The starting design was an antibody Fv modelled against a 2Fe-2S ferredoxin from Myxococcia, where it sat on a surface made mostly of loops.

Target: MQCCVGTGGFMSWQRIEMAKEGENAAPGPPLAPGEKRAVRVGDQELLVLRLGDEYFAVSNRCTHAAWPLTNEPVDGMEIVCTLHGARFDVRDGCPTGGPASKPLASYPIELRDEQLYVRF

Starting design: VH: QVQLVQSGAEVKKPGSSVKVSCKASGGTFSNYRYHWVRQAPGQGLEWMGGILPSIDKTDYNQRFKGRVTITADESTSTAYMELSSLRSEDTAVYYCARWVFGTDDYYDFDYWGQGTLVTVSS VL: DIVMTQTPLSLSVTPGQPASISCRSSQSLEYDEIGSLLHWYLQKPGQSPQLLIYFASNRASGVPDRFSGSGSGTDFTLKISRVEAEDVGVYYCMQETPPSVTFGQGTKLEIK

Folding the sequences together gives this model.
Amino acid sequence: MQCCVGTGGFMSWQRIEMAKEGENAAPGPPLAPGEKRAVRVGDQELLVLRLGDEYFAVSNRCTHAAWPLTNEPVDGMEIVCTLHGARFDVRDGCPTGGPASKPLASYPIELRDEQLYVRF
Amino acid sequence: QVQLVQSGAEVKKPGSSVKVSCKASGGTFSNYRYHWVRQAPGQGLEWMGGILPSIDKTDYNQRFKGRVTITADESTSTAYMELSSLRSEDTAVYYCARWVFGTDDYYDFDYWGQGTLVTVSS
Amino acid sequence: DIVMTQTPLSLSVTPGQPASISCRSSQSLEYDEIGSLLHWYLQKPGQSPQLLIYFASNRASGVPDRFSGSGSGTDFTLKISRVEAEDVGVYYCMQETPPSVTFGQGTKLEIK
């Protein structure tokens, strides 16, 4: 069941630059298990998460009050905004509790040759 | 409509502990932050700490470090604040509160309990 | 810790006259896309606090339009354009920057 606006669109896949200036590229898959990172791809501020061996990409801003999700806790498959308690499923961006009623934008993401790609 | 109902007034001796309850009714409990705020007689409001029950995440005002414990029981929709090693300066009304400030897509919610007077005297 | 300083600490106002309360924070309360994480409360005599203004300038539901908030950064103002008898109480500014919450010292408003 989809509670969010559709993803997928007219855009092609974009490579996500995970290393910051001055960092050496680590061999192996991006992010440690359980790790997340805010990244900028084009004009979009995304939160990229690795949960187990799966990757997810959502907007980095809580839809309730635009609080950044970069450092917010993850509970299972959900990101929890601690400003007021809004929570979202990272698989589709759907709100699952608390004060938020609008979903996070969610984007397809794939691992290819140890690099991540997202589609807008 | 959410109501926050607190436990009744207490009289305590210095060195003891007090545990105040805050029962939420009329809505979901776990996915909101609950705050504890106290007010000594004739004084202003002082935030003590809060909890987000859904992930059992607590945060405390460092002025109370080591003396305050905030918990929640999801099965009874009740938040608790326990203050230990009581002093006469801890005589105050203790409030629980839940507030949400958001966009036009959401109501502003500002719910406060009725307050619980704790008197610490020898 | 963020320190919140209110001035004045008390006001005595003739009904129908304006009132203005200042709140200063020890650090900026501005957050991109959110605005100012600064709120105003009124505590009427014998009552729990009640919200007046959130995010510096948005009136809470049911709050009369004679109340307005303004400011940004570290300096904020609550104004009452024409004070009425029901406005008596103590006004608090409050910052909420998780995990931290801090109230100002309060401003007591009385009617002359």

All structures and outcomes here were computed, and none rests on a binding measurement. Residues are numbered sequentially along each chain.

On the heavy chain, Asn31 lay against target Arg87 and Gly97, and Tyr32 against target Gly98 and Pro99. CDR-H2 covered the area around target Val80 and Thr82, while CDR-H3 met target His84 and Pro99. Light Tyr31, Ile34, Leu37 and Pro98 gathered around target Trp67, and light Glu96 hydrogen-bonded to target His84. This design was the first baseline, the best design so far, on which the next trial was built and judged.

## Trial 1: heavy G102E

With heavy G102E in CDR-H3, predicted binding was weaker. The glycine had only grazed target His64, and the variant could not be placed reliably on the target. The loop may need glycine's small size or flexibility.

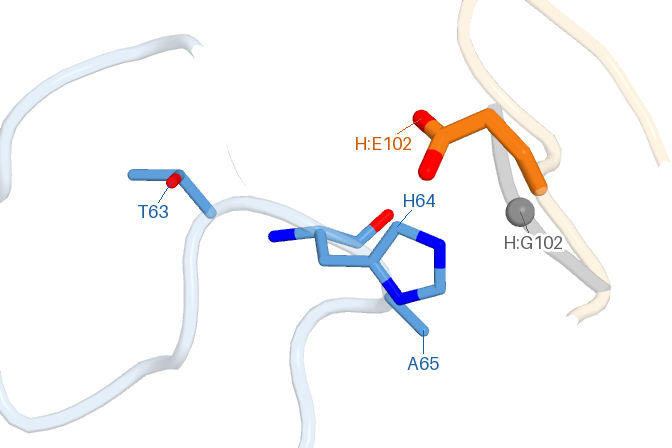
Heavy G102E near target Thr63, His64 and Ala65, with the old side chain gray, the new one orange and target residues blue. In every panel, a dashed line is a polar contact in that particular model; the text goes by what most predictions agree on, which may be fewer bonds.

## Trial 2: heavy T103Y

Heavy T103Y left predicted binding about the same and was not kept. Threonine had brushed target His64, whereas tyrosine formed a backbone-to-backbone hydrogen bond with it, an interaction that needs no aromatic ring. Elsewhere, light Glu33 came close to the similarly charged target Glu45, possibly offsetting any gain.

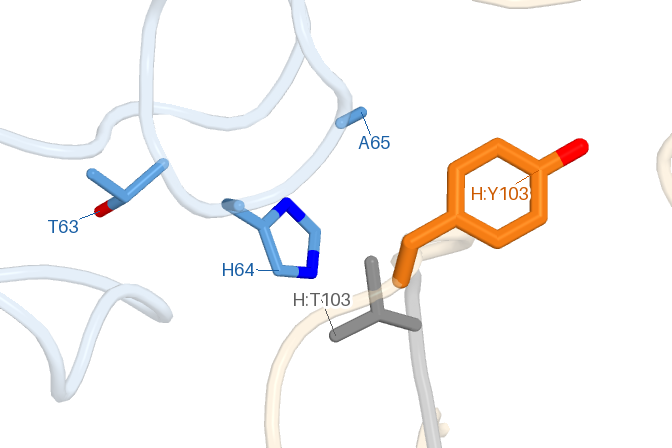
Heavy T103Y beside target Thr63, His64 and Ala65.

## Trial 3: heavy N31Q

The heavy N31Q variant was predicted to bind more weakly. Asparagine in CDR-H1 had rested on target Arg87 and Gly97. Glutamine carries the same amide one carbon farther out and may fit less well, although no dependable pose was available to show this.

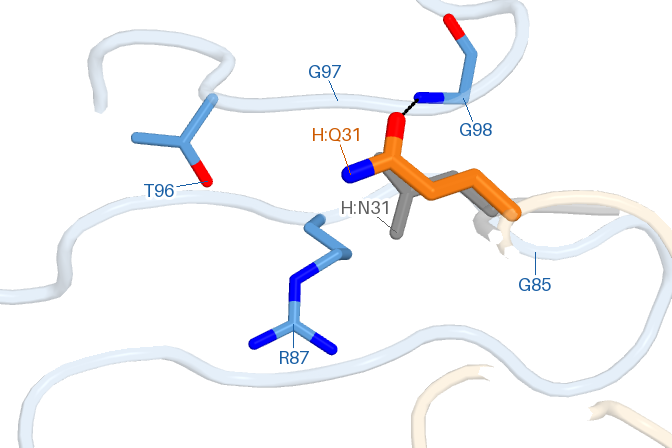
Heavy N31Q with target Arg87, Gly97 and their neighbours.

## Trial 4: light E33G

Light E33G made predicted binding stronger and entered the baseline. Glutamate and glycine at this CDR-L1 position both made only marginal contact with target Arg61 and Ala66. Removing the negative charge may have eased repulsion from target Glu45, which this glutamate approached in trial 2, or glycine may have let the loop relax.

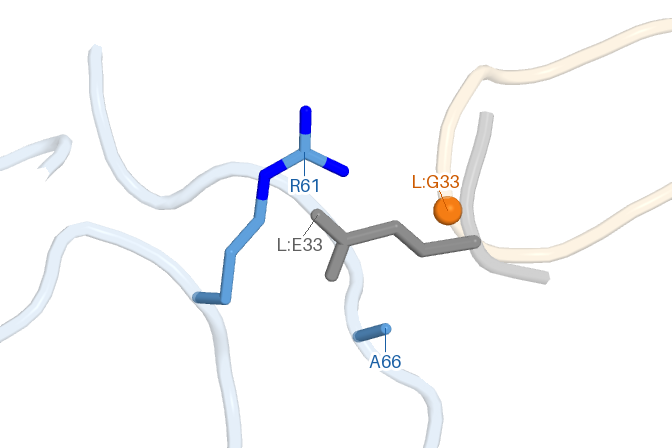
Light E33G near target Arg61 and Ala66.

## Trial 5: heavy W99H/F101Q

Predicted binding was essentially unchanged by heavy W99H/F101Q, so the baseline stood. Heavy position 99 skimmed target His84 with either side chain. Heavy Phe101 had packed against His84 and made a backbone hydrogen bond to it, whereas Gln101 only brushed that area. New contacts may have compensated: heavy Arg33 gained packing and a backbone hydrogen bond with target His84, and heavy Asn31 settled against target Arg87.

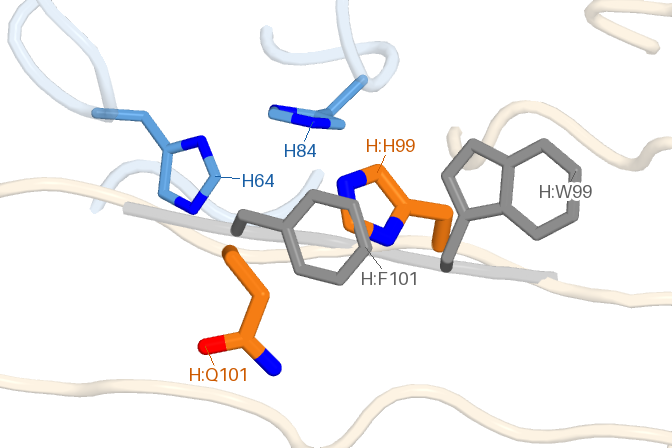
Heavy W99H/F101Q with target His64 and His84.

## Trial 6: heavy V100D/F101L

The heavy V100D/F101L variant was predicted to bind more tightly and became the baseline. Valine had packed against target His64, His84 and Pro99, which aspartate touched only lightly. Leucine kept the backbone hydrogen bond to target His84 but lost phenylalanine's packing there.

Packing appeared elsewhere, between heavy Asn31 and target Arg87, heavy Thr103 and target Ala65, and light Glu96 and target His84. A less bulky, more polar CDR-H3 may have seated better beside the histidines, but neither replacement could be credited alone.

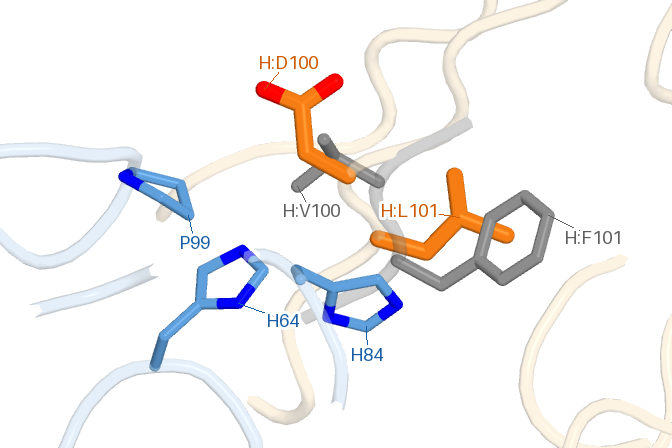
Heavy V100D/F101L with target His64, His84 and Pro99.

## Trial 7: heavy Y32T/light L37V

Combining heavy Y32T/light L37V made predicted binding much weaker. Heavy Tyr32 had covered target Gly98 and Pro99, and light Leu37 had leaned on target Trp67. No reliable pose emerged. Shortening both side chains plausibly loosened separate patches, though their individual shares were unresolved.

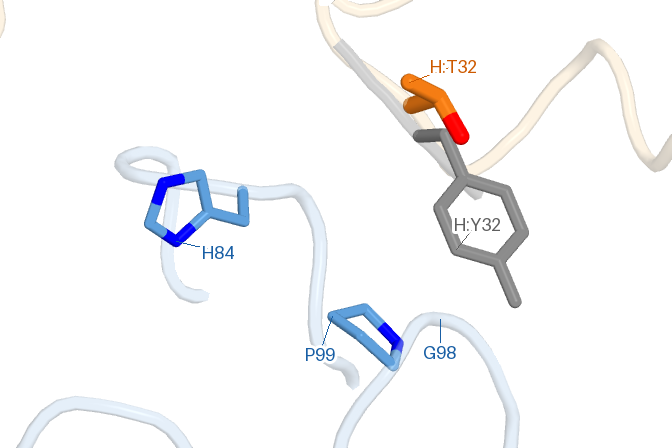
Heavy Y32T near target His84, Gly98 and Pro99.

## Trial 8: heavy Y107T

Heavy Y107T was expected to bind about as well as the baseline and was not carried forward. The CDR-H3 tyrosine had lain against target His64 and Pro99, while threonine made no lasting contact. Light Glu96 also lost its packing on target His84. The contacts did not explain why these losses cost so little.

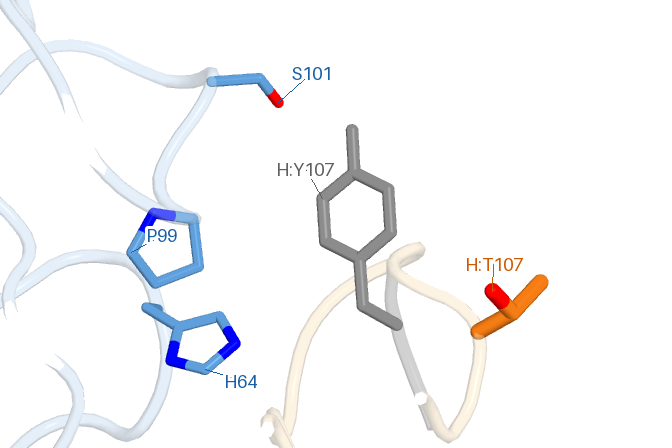
Heavy Y107T with target His64, Pro99 and Ser101.

## Trial 9: heavy D100Y

Heavy D100Y was expected to be a weaker binder. Tyrosine packed against target His84 and Pro99, which aspartate had merely grazed, but light Glu96 no longer packed on His84. The ring may have crowded the histidine's surroundings. The lost packing was unlikely to be the whole cause, since trial 8 tolerated it.

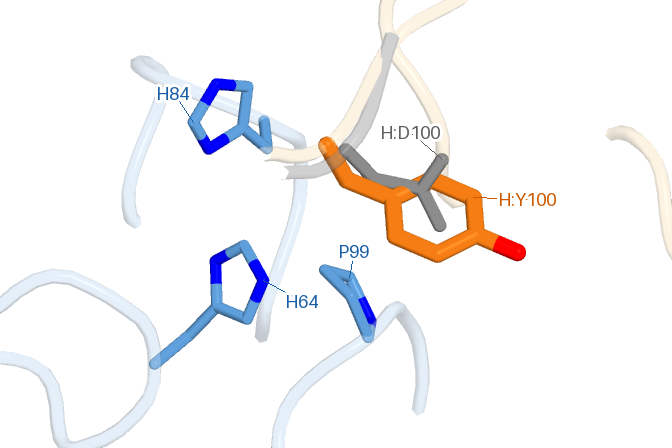
Heavy D100Y beside target His64, His84 and Pro99.

## Trial 10: heavy Y32M

Predicted binding was far weaker after heavy Y32M. Methionine still lay against target Gly98 and Pro99, so contact alone did not account for the result. A flat, rigid ring probably suits exposed glycine backbone and a proline ring better than a flexible chain does.

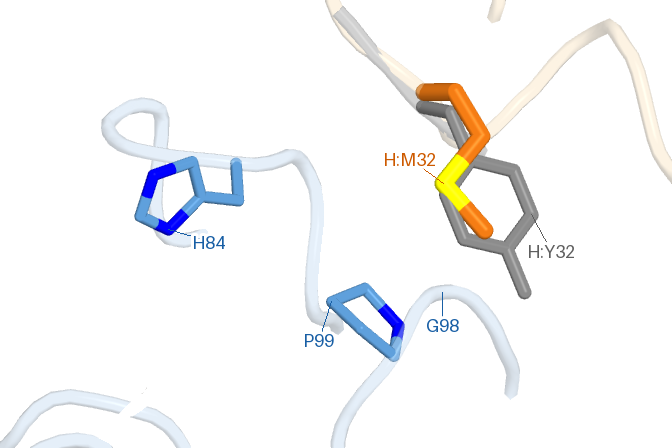
Heavy Y32M with target His84, Gly98 and Pro99.

## Trial 11: heavy Y32R

With heavy Y32R, the design was predicted to bind more weakly. Arginine retained the packing on target Gly98 and Pro99 and added a hydrogen bond to the Gly98 backbone. Heavy Arg33 bonded to the backbone of target Thr82 and light Thr97 met target Trp67, while heavy Tyr107 lost its packing on target Pro99. The additions may explain why arginine cost less than methionine, without making up for the ring.

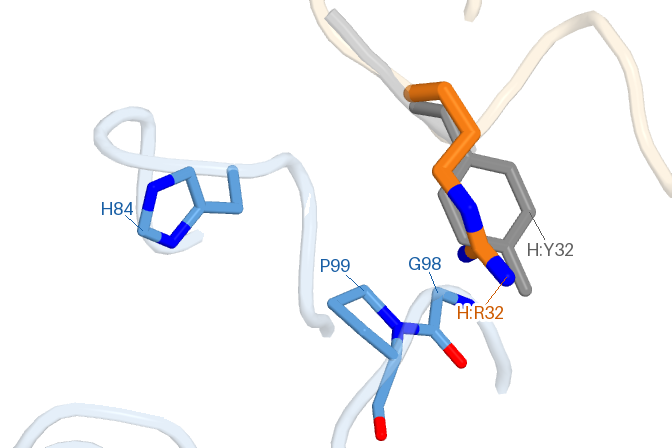
Heavy Y32R beside target His84, Gly98 and Pro99.

## Trial 12: heavy G102Y/light F55R

The pair heavy G102Y/light F55R gave weaker predicted binding. Where glycine had brushed target His64, tyrosine packed against target Leu83. In CDR-L2, arginine lost phenylalanine's faint contact with target Ala65. Heavy Asp100 gained a hydrogen bond to target His84, but heavy Asn31 came away from target Arg87 and Gly97, and heavy Tyr32 from target Gly98. This loosening of CDR-H1 may have outweighed the gains, and either replacement could have contributed.

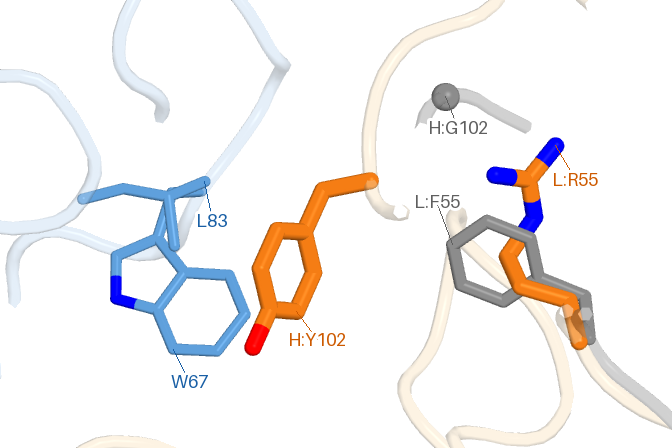
Heavy G102Y/light F55R with target Trp67 and Leu83, the old binder superimposed on the new pose.

## Trial 13: heavy Y32A

Heavy Y32A was expected to be a much weaker binder. Alanine lost tyrosine's packing on target Gly98 and Pro99 and only skimmed target His84. A new hydrogen bond between heavy Asp100 and target His64 apparently could not offset uncovering that patch.

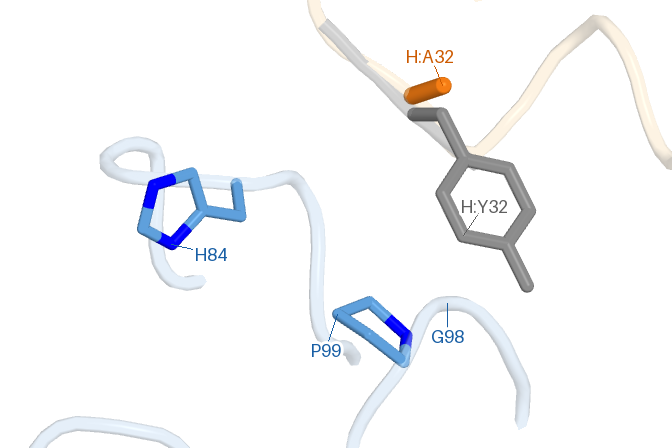
Heavy Y32A near target His84, Gly98 and Pro99.

## Trial 14: light P99S

Light P99S was predicted to bind more tightly and was kept. Neither residue at this CDR-L3 position touched the target consistently. However, neighbouring light Pro98 gained packing on target Thr82, and heavy Arg33 hydrogen-bonded to the backbone of target Leu83. The effect was probably indirect, with release of proline's backbone constraint letting nearby residues settle.

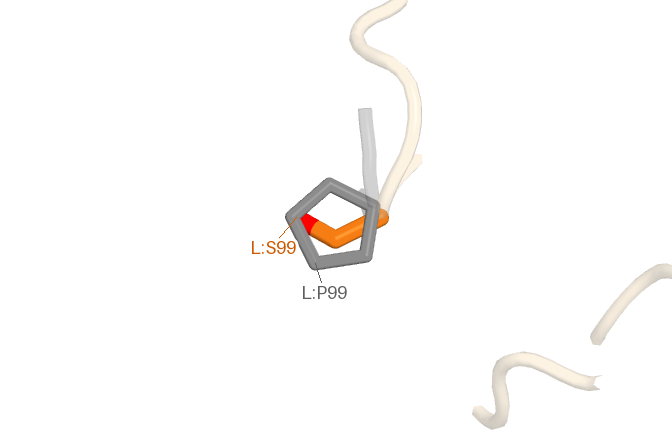
Light P99S, with no target residue near enough to be drawn.

## The final design and what the target favored

The best design carried heavy V100D/F101L and light E33G/P99S. Its predicted binding was much stronger than that of the starting design, and its interface was modelled with moderate confidence.

Final design: VH: QVQLVQSGAEVKKPGSSVKVSCKASGGTFSNYRYHWVRQAPGQGLEWMGGILPSIDKTDYNQRFKGRVTITADESTSTAYMELSSLRSEDTAVYYCARWDLGTDDYYDFDYWGQGTLVTVSS VL: DIVMTQTPLSLSVTPGQPASISCRSSQSLEYDGIGSLLHWYLQKPGQSPQLLIYFASNRASGVPDRFSGSGSGTDFTLKISRVEAEDVGVYYCMQETPSSVTFGQGTKLEIK

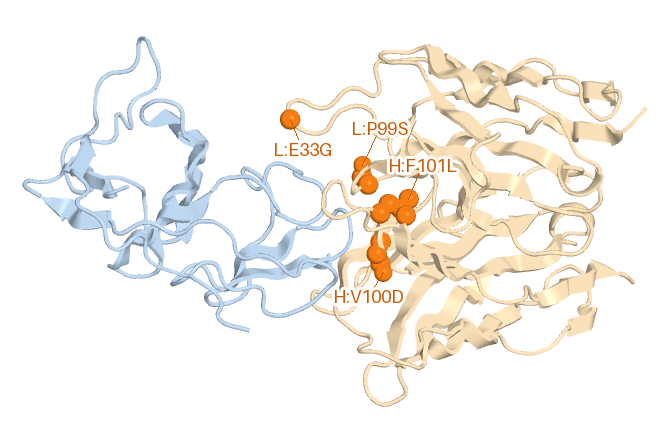
The whole final complex, with the target pale blue, the binder pale orange and side chains that differ from the start as orange spheres.

The predictions most clearly favored tyrosine at heavy position 32, over target Gly98 and Pro99, and preferred asparagine to glutamine at heavy position 31. Beside target His64 and His84, they favored heavy Asp100 and Leu101 as a pair, with heavy Gly102 retained. Backbone hydrogen bonds from heavy Arg33, Asp100 and Thr103 held this histidine region, together with a hydrogen bond from light Glu96.

Other parts of the modelled interface were not tested individually. Aromatic and aliphatic side chains at light positions 31, 34, 37 and 98 surrounded target Trp67, and light Asp32 formed a salt bridge with target Arg61. Heavy Leu52, Ile55 and Lys57 packed around target Val80 and Thr82, while heavy Ser54 hydrogen-bonded to target Arg87.

At the margins, the predictions favored small residues, glycine at light position 33 and serine at light position 99. They disfavored losing the heavy Tyr32 ring, placing a bulky ring at heavy position 100 and, less certainly, enlarging heavy Gly102, even when such replacements brought new contacts.